# Side-chain substitutions in a minibinder against cypriniform leptin

A surface made of both loops and helices poses a mixed chemical problem. Nonpolar side chains favor burial, while exposed backbone and charged groups need partners to replace the water that a binder displaces. The site studied here, on leptin from Cypriniformes, presented all of these to a helical minibinder of 79 residues. All structures and binding effects were predictions, obtained by scoring computer-built interfaces rather than by measurement.

Target sequence: MYFPALLYPCILGMLSLVHGIPVHPDRLKNMVKLQADTIILRIKDHNEKLKLYPKLLIGDPELYPEVPADRHIQGLGSIMDTLTIFQKVLQRLPKGHVSQIRSDLSTLLGYLKERTTSMHCILKEPANGRSLDAFLEENATHHITLGYLALDRLKQFMQKLIVNLDQLKSC

Starting binder: MSKREKQKQEIITMLMDFLEELDESGVDNELLRLLFEEFLSATKKFLRNPDKFDYDFKKLKLIYELFQKAREKIKKEKQ

The binder met leptin with its second and third helices. Each trial introduced several binder mutations into the baseline, the best design up to that point, so explanations involving any one mutation are inferences.

## Trial 1: E38M + K59V + K69R

The predicted effect of E38M + K59V + K69R was strongly negative, and the baseline was kept. No reliable complex was modelled. In the baseline, binder E38 on helix 2 hydrogen-bonded to the backbone of target H143, I144 and T145 and to the T145 side chain, a network that methionine could hardly reproduce. On helix 3, K59 had rested against target Y64, while K69 only grazed leptin.

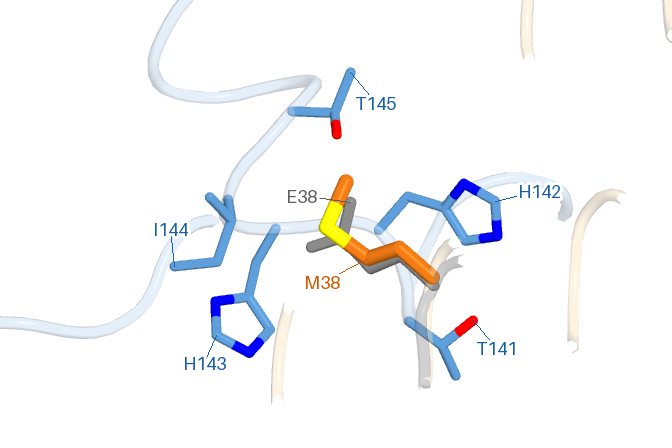
E38M laid onto the baseline pose near target T141 to T145, with the old side chain gray, the new one orange and target residues blue. The close-ups each come from a single predicted structure, whose polar contacts are dashed; a bond that most other predictions lack is treated as absent in the text.

## Trial 2: S41W + K58R + K59P

S41W + K58R + K59P scored below the baseline and was discarded. Binder W41 kept the serine's contacts with target H142, R58 added a salt bridge to target D60 alongside that to E62, and P59 lay against target L63 and Y64. However, binder Y55 shifted, losing target L63 and the Y64 backbone in exchange for P65 and E66. That shift, or strain from a proline within helix 3, may have outweighed the gains.

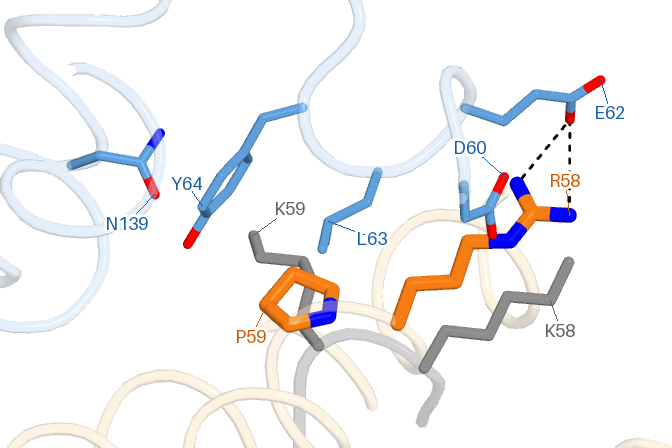
K58R and K59P with target D60, E62, L63, Y64 and N139.

## Trial 3: L31Y + K61I + I63A + E65K

By the score, L31Y + K61I + I63A + E65K was far inferior and was not retained. Its position on leptin was uncertain. Binder L31 had packed against target L52 and I144, where tyrosine may have been too bulky, and E65 had contacted target L56 and L57. The other two positions had made only marginal contact.

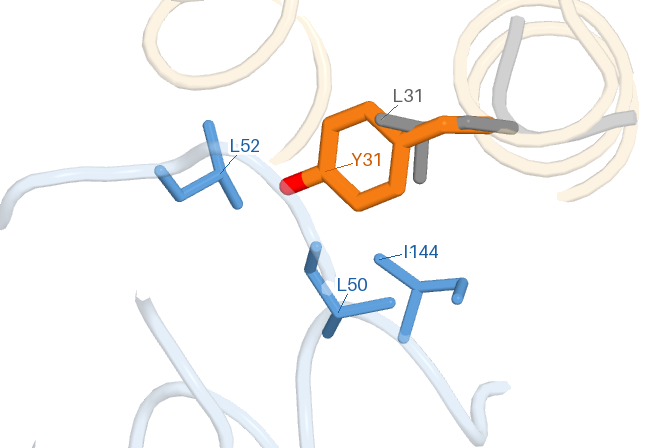
L31Y with target L50, L52 and I144.

## Trial 4: E65A + K69S + A70V

E65A + K69S + A70V scored far above the starting design and became the baseline. Binder K69 had merely brushed the target loop, whereas S69 hydrogen-bonded to the backbone of target K51 and Y53 and packed against Y53. A65 gave up the glutamate's contacts with target L56 and L57, V70 made only light contact, and binder K58 lost its salt bridge. Shorter side chains at 65 and 69 plausibly let helix 3 settle against the loop, within a hydroxyl's reach of its backbone.

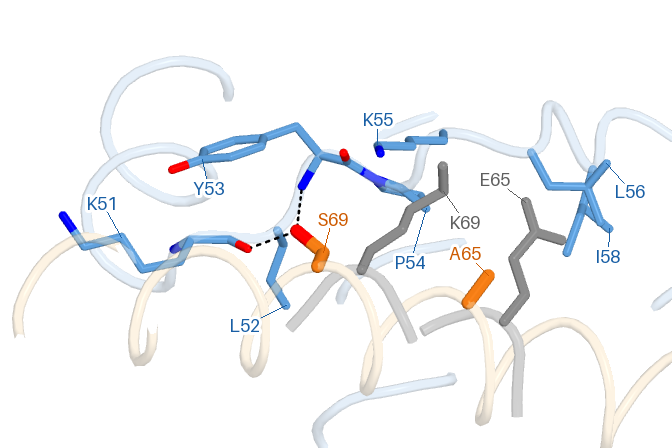
K69S and E65A with target K51 to L56 and I58.

## Trial 5: Y55F + L66Y + E72D

Y55F + L66Y + E72D had a strongly negative predicted effect and was rejected. No dependable pose emerged. Binder L66 had sat among target L52, P54, T145 and Y148, a largely nonpolar pocket that tyrosine might overfill. F55 lacked the hydroxyl that presumably bonded to the target Y64 backbone, and the shorter D72 might not have reached target K55, the glutamate's salt-bridge partner.

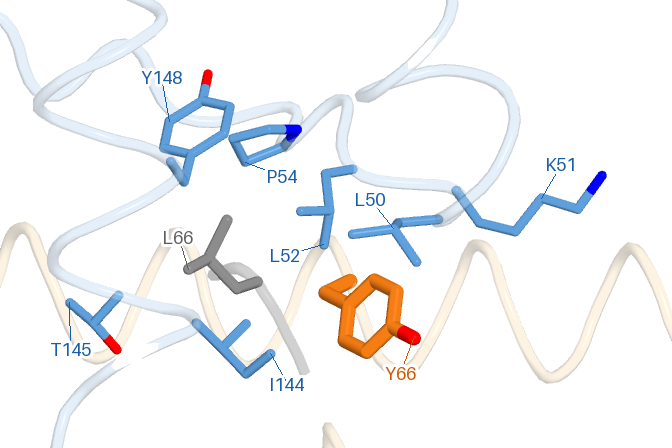
L66Y placed on the baseline pose among target L50, K51, L52, P54, I144, T145 and Y148.

## Trial 6: K59I + L66W + K73F

The baseline also stood against K59I + L66W + K73F, which scored far below it. Binder W66 touched target I144 but no longer P54, suggesting that the large ring sat differently in the pocket. I59 still packed against target L63 and Y64 but lost the hydrogen bond that lysine made to target N139 in this baseline. F73 retained target K51 and lost Y53. Greater hydrophobicity alone was evidently not rewarded.

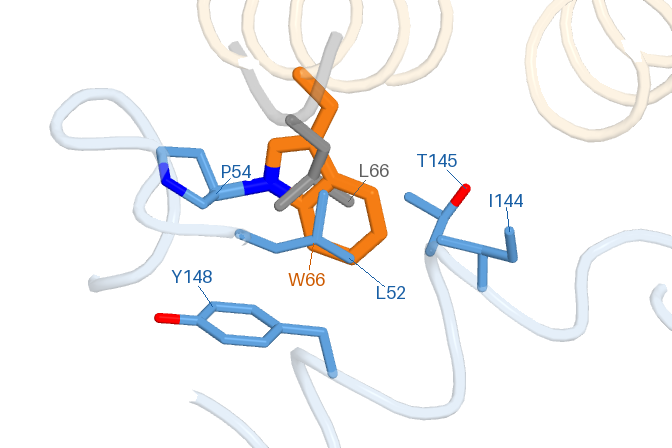
L66W with target L52, P54, I144, T145 and Y148.

## Trial 7: E38S + Y55I + L66Y + S69Y

E38S + Y55I + L66Y + S69Y was markedly inferior by the score and was dropped. The model could not place it with confidence. Serine at binder position 38 was probably too short to span the target H143 to T145 backbone, and isoleucine at 55 had no side-chain group for hydrogen bonding. Both new tyrosines brought bulk where smaller residues had fitted against leptin.

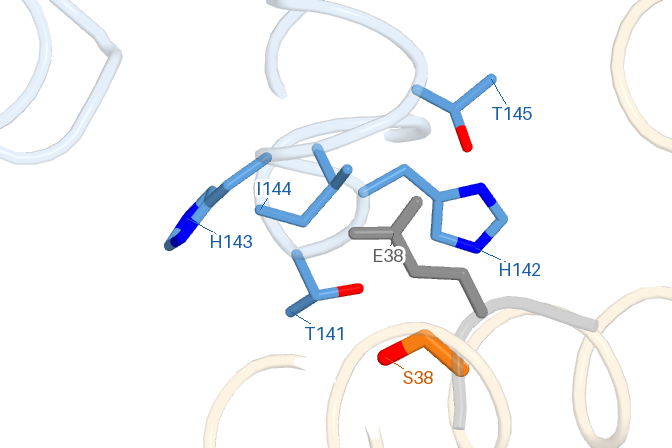
E38S superposed on the baseline pose beside target T141 to T145.

## Trial 8: L35M + K59F + S69D

For L35M + K59F + S69D, the predicted effect was again strongly negative, leaving the baseline unchanged. The binding mode was unresolved. Aspartate at binder position 69 could not donate a hydrogen bond as serine could, and may have placed a charge near the backbone carbonyls of target K51 and Y53. F59 removed the amine available to target N139, while M35 replaced a leucine that had packed against target I144.

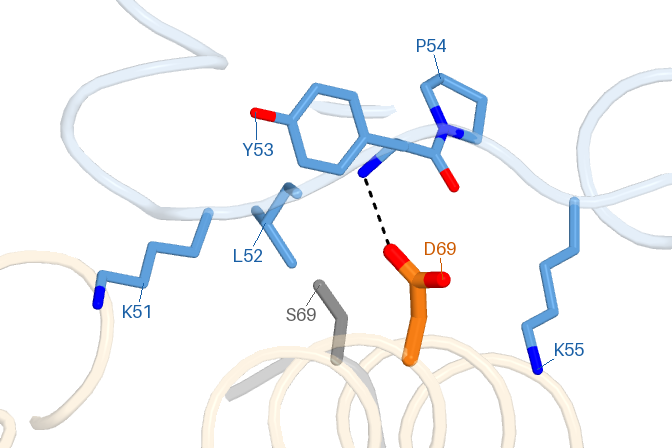
S69D with target K51 to K55.

## Trial 9: M16G + S41D + A42S + R48K

M16G + S41D + A42S + R48K scored above the baseline and replaced it. Binder D41 hydrogen-bonded to and packed against target H142, as serine had, and S42 remained only lightly in touch with that histidine. Positions 16 and 48 had no persistent target contact before or after. A carboxylate may suit a histidine better than a hydroxyl does, but the unchanged contacts did not explain the gain.

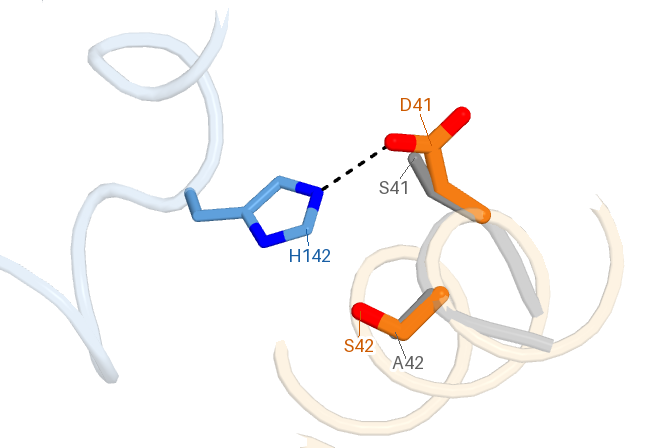
S41D and A42S with target H142.

## Trial 10: L62I + A65I + V70N

L62I + A65I + V70N proved inferior by the score and was set aside. Binder L62 had packed against target L63, T145 and L149, whereas I62 reached only I58 and L63. I65 gained packing against target P54 and N70 bonded to the target L50 backbone, but binder S69 lost its bond to the target K51 backbone. The β-branched side chains may have disturbed the seating of helix 3.

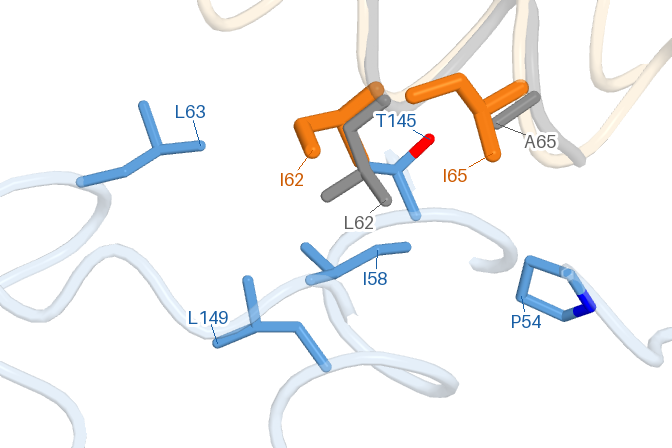
L62I and A65I with target P54, I58, L63, T145 and L149.

## Trial 11: L31A + Y55R + A65T + E77R

L31A + Y55R + A65T + E77R scored well below the baseline, which was retained. Binder R55 lost the tyrosine's bond to the target Y64 backbone and hardly reached L63. R77 replaced a salt bridge to target K51 with a close approach of like charges. Both changes were plausible costs. A31 also lost most of its contact with target L50 and I144, while T65 added packing against target P54 and I58.

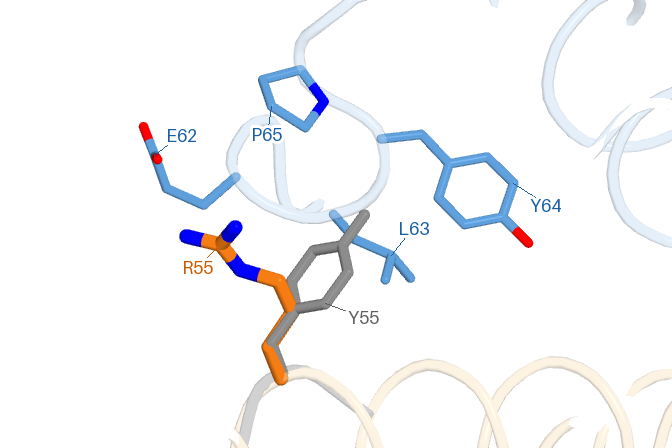
Y55R with target E62 to P65.

## Trial 12: L31T + L34Q + K73Q

The predicted effect of L31T + L34Q + K73Q was positive, and all three mutations were carried forward. Binder L34 had only packed against target I144. Q34 preserved that contact, packed against H143 as well, and hydrogen-bonded to H143 and the T141 backbone, so its amide appeared well suited to this polar segment. Q73 contacted target Y53 in addition to K51 and removed a positive charge near that lysine. T31 gave up most of the leucine's packing, suggesting that this packing was dispensable here and need not have caused the loss in trial 11.

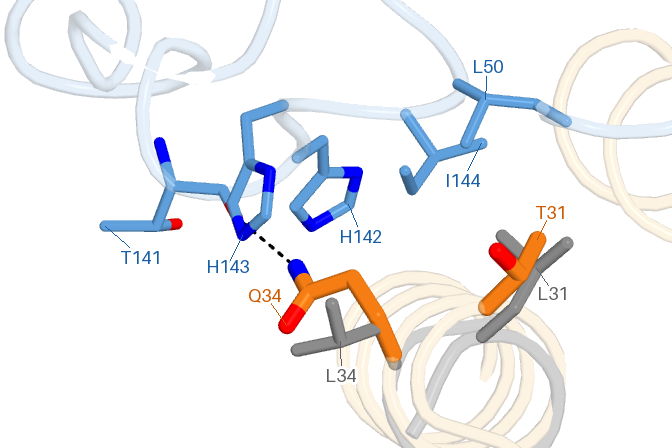
L34Q and L31T with target L50 and T141 to I144.

## Trial 13: L35M + E38I + K45M + K59M

L35M + E38I + K45M + K59M fell far below the baseline in score and was rejected. No credible complex was obtained. Nonpolar residues replaced binder E38, K45 and K59, which had hydrogen-bonded to target H143 to T145, the E138 backbone and N139, respectively. These groups may have been left without partners, a cost that M35 beside target I144 was unlikely to repay.

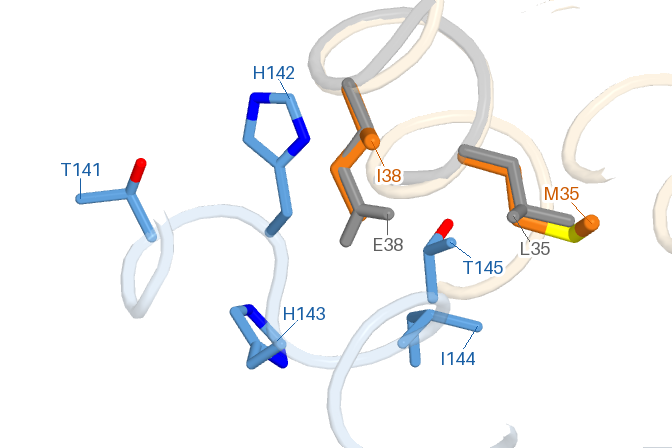
E38I and L35M overlaid on the baseline pose near target T141 to T145.

## Trial 14: S25T + K59E + K61E

S25T + K59E + K61E was greatly inferior by the score and was not adopted. Its pose remained doubtful. Binder S25 had made no lasting contact and K61 had only skimmed target L56, but K59 had engaged target L63, Y64 and N139. Besides disturbing those contacts, the charge reversals may have repelled the loop bearing target D60 and E62.

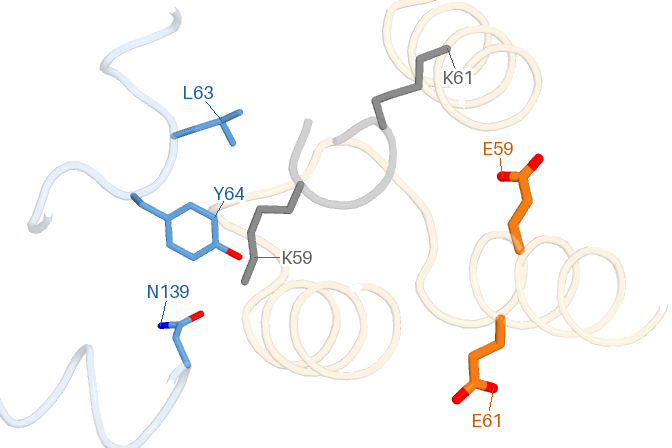
K59E and K61E placed on the baseline pose with target L63, Y64 and N139.

## Trial 15: E38D + S42N + K59R + L66K

A strongly negative predicted effect followed E38D + S42N + K59R + L66K, so the baseline remained. The model found no convincing pose. Binder D38 and R59 preserved charge but altered reach, and N42 changed a marginal contact with target H142. Because K66 also introduced a charge at the leucine's largely nonpolar pocket, the conservative mutations could not be judged separately.

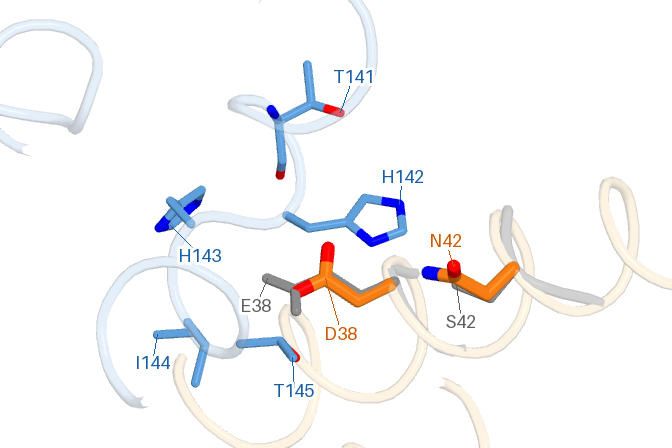
E38D and S42N laid onto the baseline pose beside target T141 to T145.

## Trial 16: Y55R + I63V + E77A

Y55R + I63V + E77A scored far below the baseline and was discarded. Binder R55 bonded to the target E62 backbone but lost the tyrosine's contacts with L63 and Y64, and binder K59 lost its bond to target N139. A77 abandoned the salt bridge to target K51, while V63 still packed against target T145. As in trial 11, positions 55 and 77 changed together, so their costs could not be separated.

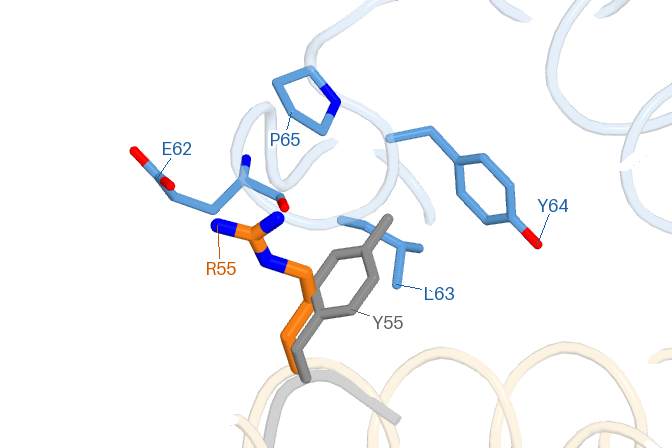
Y55R beside target E62, L63, Y64 and P65.

## The resulting design

The best design came from trial 12 and combined the mutations of trials 4, 9 and 12. It was far superior to the starting binder by the score, and its interface was predicted with confidence.

Final binder: MSKREKQKQEIITMLGDFLEELDESGVDNETLRQLFEEFLDSTKKFLKNPDKFDYDFKKLKLIYALFQSVREQIKKEKQ

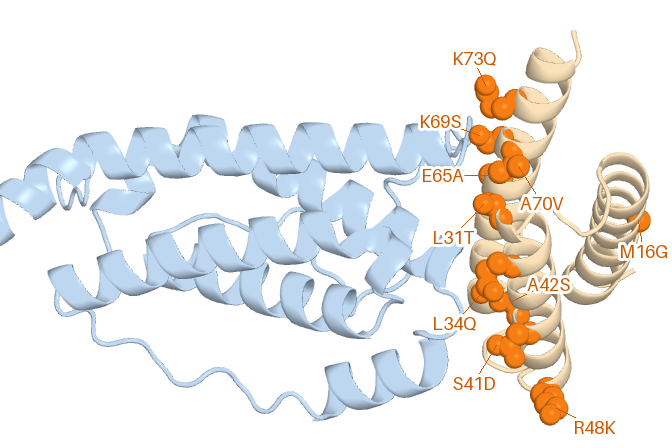
The final complex, with leptin pale blue, the binder pale orange and side chains that differ from the start as orange spheres.

## What the predictions favored at this site

On binder helix 2, the predictions favored polar side chains facing target E138 to T145. E38 made the central hydrogen-bond network, and every variant replacing it lost a reliable pose, although none changed it alone. Q34 and D41 engaged the target histidines, K45 reached the target E138 backbone, and L35 covered target I144.

On helix 3, they favored leucines at 62 and 66 for the nonpolar surface around target T145, a small residue at 65, and serine at 69 to bond with the loop backbone. At one end, binder Y55 and K59 combined packing against target L63 with hydrogen bonds, and K58 paired with target D60 and E62. At the other, binder V70, Q73 and E77 met target K51.

Within the limits of grouped mutations, the predictions argued against aromatic or charged residues at binder positions 66 and 69, proline in helix 3, and replacing E38, Y55 or K59. They likewise disfavored placing positive charge beside target K51 or negative charge near its acidic loop.